# Side-chain swaps in a minibinder against RatA

The target is the ribosome association toxin RatA from unclassified Porticoccaceae.

Target sequence: MVCSMSVVSVSREINTSKSALWQLISSEGNLEKFHPFCKKNEVISWSGKTSEDKLTYLNNRTFIRKWNSWEESNGYTLTISNTRFSADVDWSITGNTKKSSITISIRPNFLPNNPIAQWFAFNLLIKHRLRNYLDHVLTGLNDFLITDTKVSANQYGVHPWFS

Starting binder: SKFFIKILKILPFVVKESGMDQQEFLEVIQSDDDDDDDDDDENLSPEDRELLKKIKKGLKYLKRKFQEQFDKEFGNN

Backbone model:
């Protein structure tokens, strides 16, 4: 449980049904519709728990997403990685036919190994970078679900890691 | 105070464990170029104010170095 101290979670309430939210986040290539830092989202395989896709960020850095779990209508978990960095990601939704809520949680696996150094890296920088990132992603998700309009690159500002 | 001294002793260890330049760190926290404007703490002794200034310099150094490490790794610069 020590690893749980280095987790960033952001939640958003959305005025749309849980079903609509699920349909979007469970669709192939969905990041291209709403993710403000996504340049390309290419599916490798799309089979629930064993799905894989590729996310190319605006700065052309490329990551592979590999799913670990898939709970129909409720969410999923995945690991996003490249050769040097990885993080575990949880997408969890709740809601009804009128309103929904989504929580995205990221646990970075690239922090210093020493627990003290890890605490300083996370609390001085990494936590803030990841929260800002997730805030923008969830704003894009909300705006796409409400307006049915594709979110533009850097629509809510640039990010030091992904733009 | 003993608390401030403990923090100040931990920072070089964090520098080492994070792969940063320890000599550069020492030069930063021992420098006289302090631009910090919030040294008006009401209950601090002169000794504790000096320790806090060094701690603030150290934390600012760590944040800057983490930015360089991780922004370079993820960003284009």
């Amino acid at each position: 449980m020590v690893c749980s101290m280095s987790v960033v979670s952001v939640s958003r309430e959305i005025n749309t049904s849980k079903s609509a939210l699920w349909q979007l986040i469970s669709s192939e290539g969905n990041l291209e519709k709403f993710h403000p830092f996504c340049k390309k989202n290419e599916v490798i395989s799309w089979s629930g728990k064993t799905s894989e896709d590729k996310l190319t960020y605006l700065n052309n850095r490329t990551f592979i997403r590999k799913w670990n779990s898939w709970e129909e209508s409720n969410g999923y978990t995945l690991t996003i990685s490249n050769t040097r960095f990885s993080a575990d990601v949880d997408w969890s939704i709740t809601g009804n036919t009128k309103k929904s809520s989504i929580t995205i949680s990221i646990r970075p696996n690239f922090l210093p190994n020493n627990p003290i150094a890890q605490w300083f890296a996370f609390n001085l920088l990494i936590k803030h970078r990841l929260r800002n990132y997730l805030d923008h992603v969830l704003t894009g998700l909300n705006d796409f679900l409400i307006t049915d309009t594709k979110v533009s690159a850097n629509q809510y500002g640039v990010h030091p890691w992904f733009s | 105070s003993k608390f401030f001294i403990k923090i100040l002793k931990i920072l070089p260890f964090v520098v080492k464990e994070s792969g940063m330049d320890q000599q550069e760190f020492l030069e930063v926290i021992q420098s006289d170029d302090d631009d910090d404007d919030d040294d008006d703490d009401e209950n601090l002794s002169p000794e504790d104010r000096e320790l806090l200034k060094k701690i603030k310099k150290g934390l600012k150094y760590l944040k800057r170095k983490f930015q360089e490490q991780f922004d370079k790794e993820f960003g284009n610069n």

All structures and binding effects here are model predictions, and experiments might show something different.

## F13E and L26E

Q: Binder F13 (helix 1) touches target N114 and I116, while binder L26 (helix 2) makes no lasting contact. Are F13E and L26E predicted to strengthen or weaken the complex?

A: Neither, so the starting design remains the current lead. Neither glutamate engages the target, suggesting that the ring's contacts are dispensable.

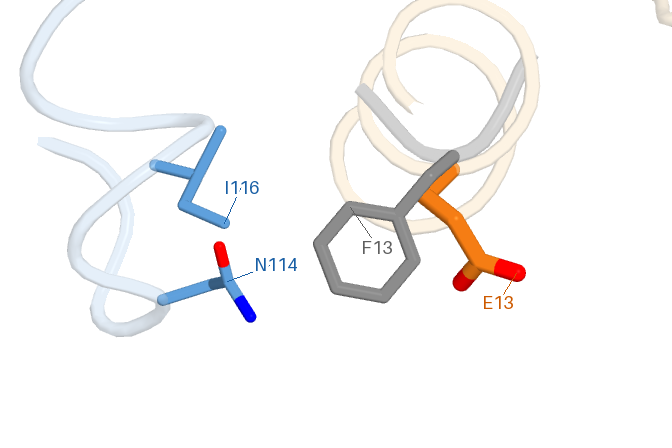
F13E near target N114 and I116, with the old side chain gray, the new one orange and target residues blue. In every panel, a dashed line is a polar contact in that particular model; only those that persist from model to model count as bonds in the text.

## V14F, F70Y and F74L

Q: Binder V14 (helix 1) meets target A117 and F120. In helix 3, F70 touches target F110, L125 and I126, and F74 touches target F63, F85, F110 and W161. Is the V14F/F70Y/F74L variant predicted to bind more strongly?

A: No, far more weakly, with no reliable placement on the target. A ring may crowd valine's site, but this variant cannot separate the swaps.

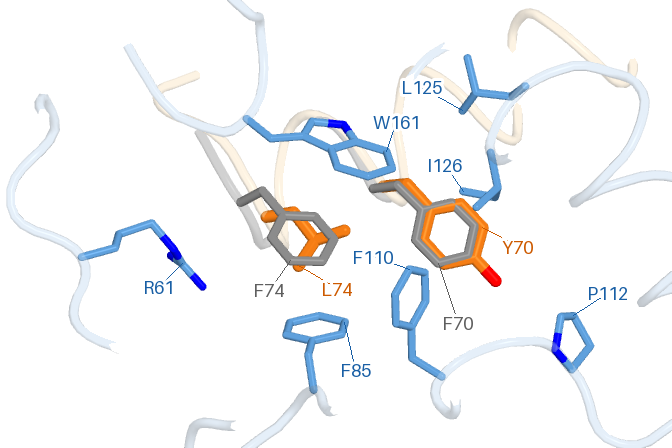
F70Y and F74L amid target F85, F110, L125 and W161.

## L62M and N76Q

Q: In helix 3, binder L62 rests on target L124, and binder N76 has no consistent partner. Should L62M with N76Q be avoided?

A: Yes, predicted binding drops. M62 adds target F120 and Q76 makes a backbone hydrogen bond with target R61, while binder F13 loses its contacts. These changes do not clearly explain the decline.

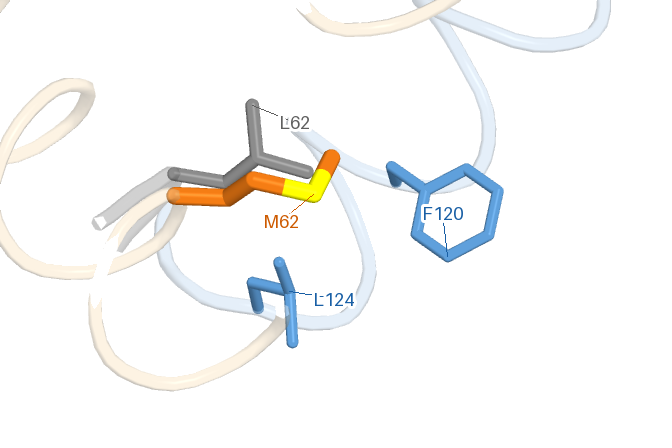
L62M beside target F120 and L124.

## L59K

Q: Binder L59 (helix 3) lies against target F120. Does L59K strengthen or weaken the modelled complex?

A: It weakens it greatly, leaving no dependable binding arrangement. Lysine's charge probably suits this nonpolar patch poorly.

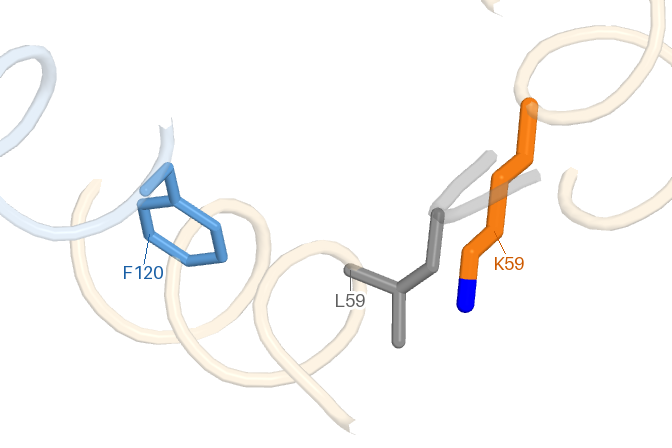
L59K near target F120, overlaid on the earlier design's pose.

## Q67E

Q: Binder Q67 (helix 3) touches target L125. Is the Q67E variant predicted to bind more strongly?

A: Yes, and it becomes the current lead. Glutamate keeps the L125 contact and forms a salt bridge with target R129, although binder E73 loses a backbone hydrogen bond to target R61. Adding a complementary charge without changing size likely explains the gain.

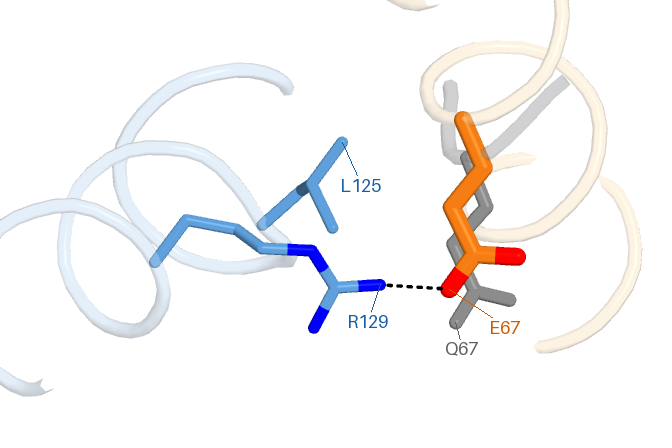
Q67E with target L125 and R129.

## L59M

Q: In the current lead, binder L59 touches target F120 and L124. Should L59M be avoided?

A: Yes, modelled binding falls. Methionine keeps the same partners, so contacts alone give no explanation. Leucine's branched, less flexible shape may fit better.

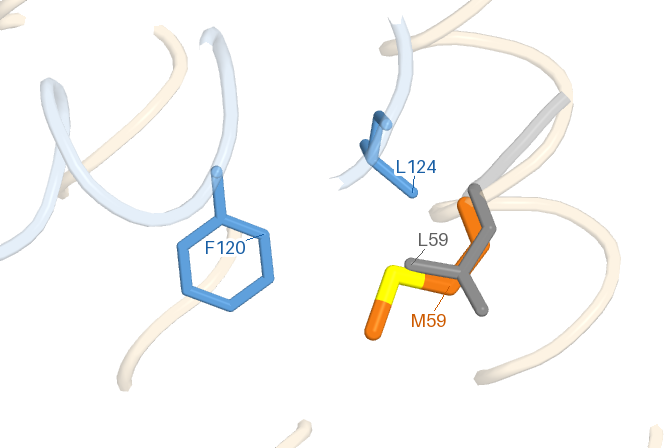
L59M against target F120 and L124.

## F70Y and F74L

Q: Binder F70 now touches target F110 and I126, and binder F74 meets target F63, F85, F110, W161 and F162. Are F70Y and F74L expected to strengthen or weaken the complex?

A: They strengthen it, giving a new current lead. Y70 adds target L125, L74 retains target F85, F110 and W161, and nearby binder residues gain hydrogen bonds to target N59 and R61. The smaller leucine may let the helix end settle. This result points to V14F as the earlier problem, though that variant also lacked Q67E.

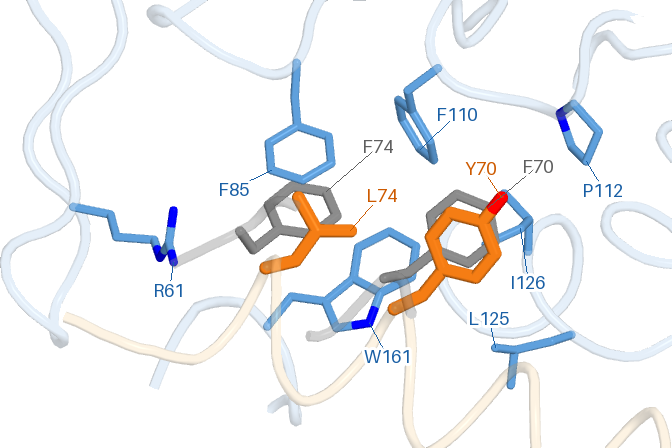
F70Y and F74L with target R61, F85, F110, L125 and W161.

## F13S, E17R and Y70Q

Q: Binder F13 and E17 (helix 1) touch target N114, with F13 also on I116. Binder Y70 covers target F110, L125 and I126. Is the F13S/E17R/Y70Q variant predicted to bind more strongly?

A: No, much more weakly, and its position becomes uncertain. Since F13 seemed dispensable, suspicion falls on the lost ring at 70 or the reversed charge at 17.

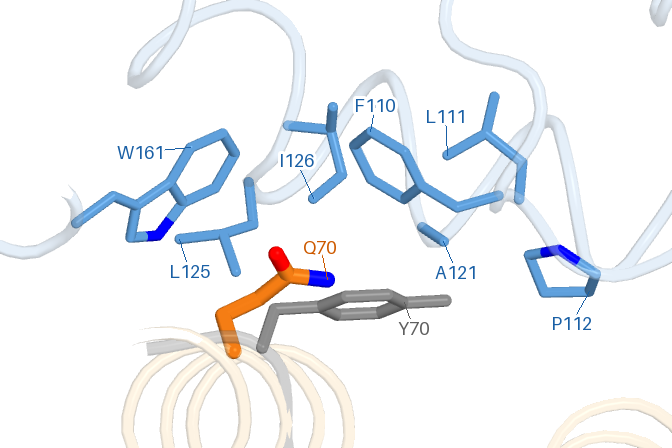
Y70Q near target F110, L125 and I126, overlaid on the earlier pose.

## L11Q, S18Q and E73I

Q: In helix 1, binder L11 touches target F120 and S18 grazes target A117. Binder E73 (helix 3) forms a salt bridge with target R84. Should L11Q, S18Q and E73I be avoided?

A: Not necessarily; together they are predicted to be neutral, and the current lead stays. Q11 lets go, I73 trades the bridge for packing, and Q18 reaches target P112 and A117. Gains and losses may cancel.

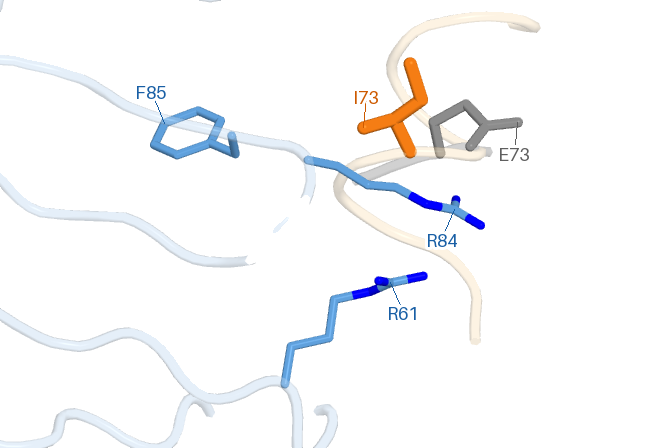
E73I beside target R61, R84 and F85.

## F66M, D71S and E73K

Q: Binder F66 (helix 3) spans target F120, A121, L124 and L125. Binder D71 pairs with target R129 and hydrogen-bonds to W161, while binder E73 pairs with target R84. Do F66M, D71S and E73K strengthen or weaken the predicted complex?

A: They weaken it. M66 loses both leucines, and both salt bridges disappear. New hydrogen bonds, from S71 to target R61 and K73 to target N82, apparently cannot compensate.

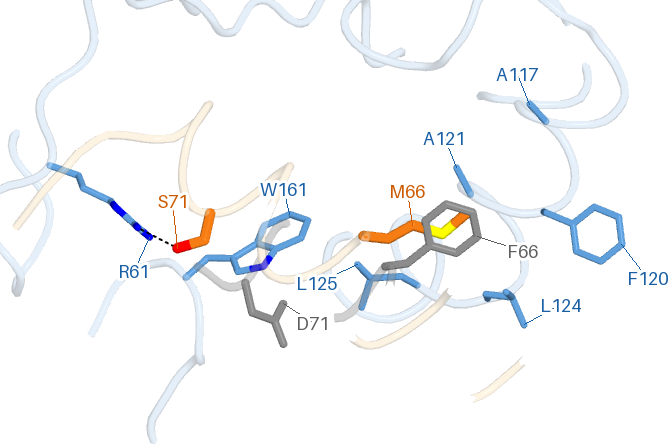
F66M and D71S with target R61, F120, L124, L125 and W161.

## F66N

Q: Binder F66 sits on the target helix bearing F120, A121 and L124. Is the F66N variant predicted to bind more strongly?

A: No, far more weakly, without a trustworthy docked structure. Small, polar asparagine presumably cannot cover this hydrophobic surface.

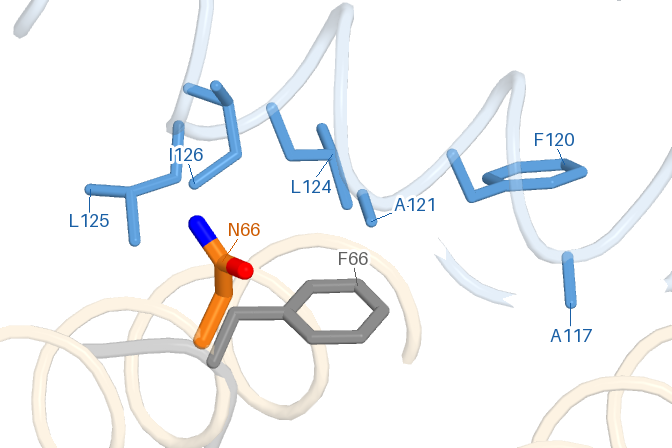
F66N near target F120, A121, L124 and L125, overlaid on the earlier pose.

## K63L, Y70Q and N77T

Q: Binder K63 (helix 3) brushes target L124, and Y70 lies on target F110, L125 and I126. The binder's terminal N77 hydrogen-bonds to the backbone of target N59. Should K63L, Y70Q and N77T be avoided?

A: As a set, yes: predicted binding plummets and the placement is unreliable. Both variants containing Y70Q fare badly, suggesting that the ring matters, although neither isolates it.

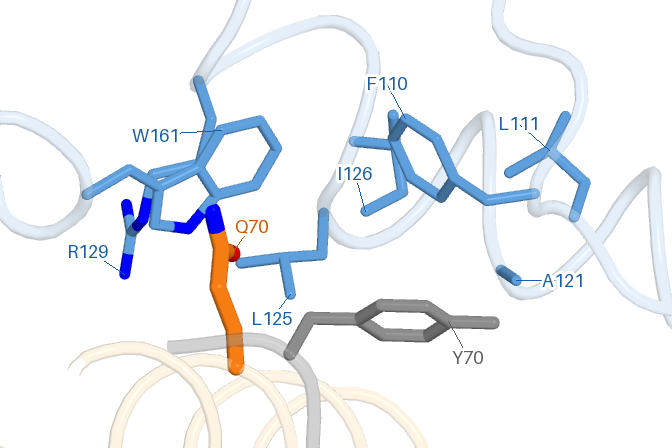
Y70Q among target F110, I126 and W161, overlaid on the earlier pose.

## E67A and D71N

Q: Binder E67 touches target L125, and binder D71 engages target R129 and W161. Are E67A and D71N predicted to strengthen or weaken the complex?

A: They weaken it severely, and no convincing arrangement emerges. Removing both negative charges near R129 is the likely cause.

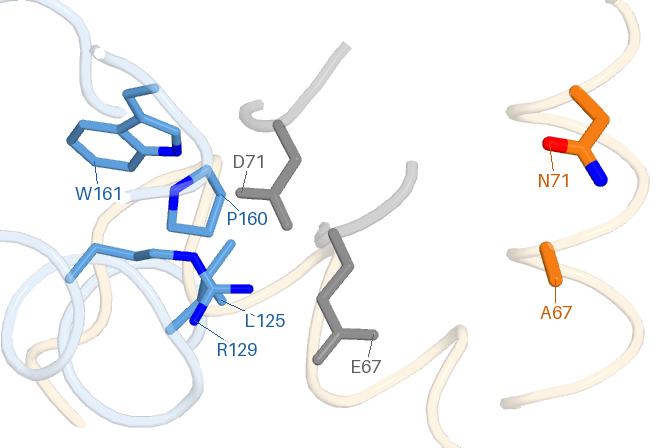
E67A and D71N near target L125, R129 and W161, overlaid on the earlier pose.

## F66M, L74I and N77Y

Q: Binder F66 covers target F120, A121, L124 and L125, binder L74 touches target F85, F110 and W161, and binder N77 bonds to target N59. Is the F66M/L74I/N77Y variant expected to bind more strongly?

A: No, more weakly. I74 keeps leucine's partners, M66 loses L125, and Y77 exchanges the hydrogen bond for packing against target R61. Both F66M variants decline, hinting that methionine covers less than the ring.

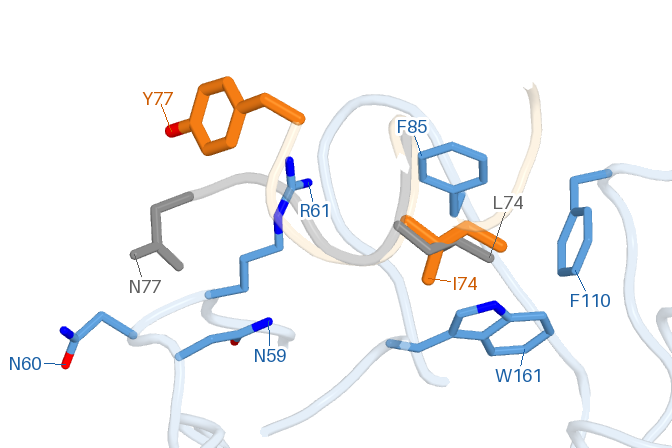
L74I and N77Y with target N59, R61, F85, F110 and W161.

## V14W, F66L and E67L

Q: Binder V14 meets target A117 and F120, beside the patch under binder F66, and binder E67 touches target L125. Should V14W, F66L and E67L be avoided?

A: Together, yes: modelled binding falls sharply, with no well-defined complex. Crowding at 14, reduced coverage at 66 and the lost charge at 67 could each contribute.

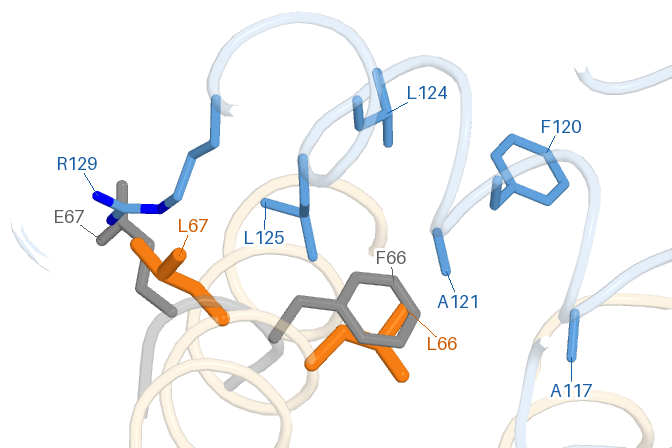
F66L and E67L near target F120, L124, L125 and R129.

## E17D, S18Q and G75M

Q: Binder E17 touches target N114, S18 skims target A117, and G75 (helix 3) makes a backbone hydrogen bond with target N59. Do E17D, S18Q and G75M strengthen or weaken the predicted complex?

A: They strengthen it, and this variant becomes the current lead. D17 keeps N114, Q18 reaches target P112 and A117, and M75 lies against target R61 with a backbone hydrogen bond. Added packing may outweigh the hydrogen bonds lost by binder E73, N76 and N77, but no single swap can be credited.

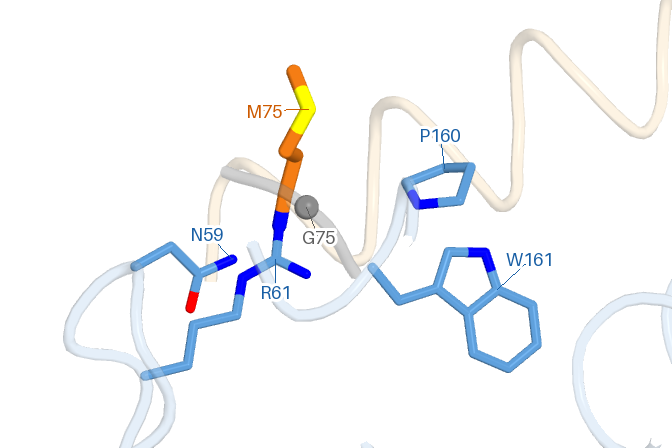
G75M beside target N59, R61, P160 and W161.

## What RatA wants from a binder

The best design carries E17D, S18Q, Q67E, F70Y, F74L and G75M. It is predicted to bind far more strongly than the start, with a confidently modelled interface.

Final binder: SKFFIKILKILPFVVKDQGMDQQEFLEVIQSDDDDDDDDDDENLSPEDRELLKKIKKGLKYLKRKFEEQYDKELMNN

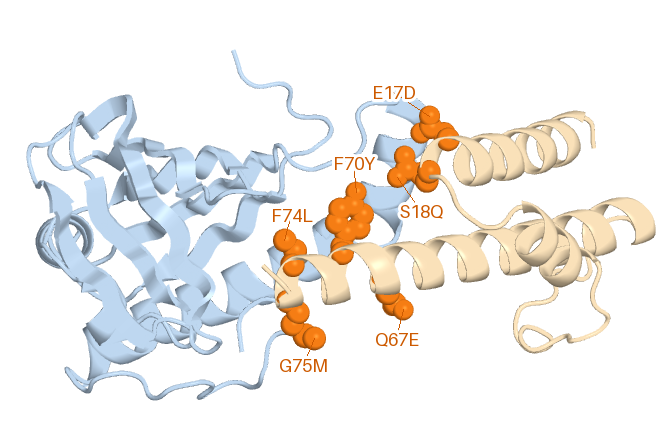
The final complex, with the target pale blue, the binder pale orange and side chains that differ from the start as orange spheres.

The predictions favor hydrophobic cover over target F120, A121, L124 and L125, using binder leucines at 59 and 62 and phenylalanine at 66, with compact V14 alongside. They also favor an aromatic ring at binder 70 against target F110 and I126, with Y70 and L74 working as a pair.

Acidic residues at binder 67 and 71 suit the area around target R129, though only D71 retains the salt bridge in the final model. At the edges, binder D17, Q18 and M75 appear helpful as a group, while 11, 13 and 73 seem more tolerant.

The predictions argue against lysine or methionine at binder 59, asparagine at 66, and removing both acids near target R129. On the less direct evidence of combined swaps, they also disfavor bulky rings at binder 14, methionine or leucine at 66, and glutamine at 70.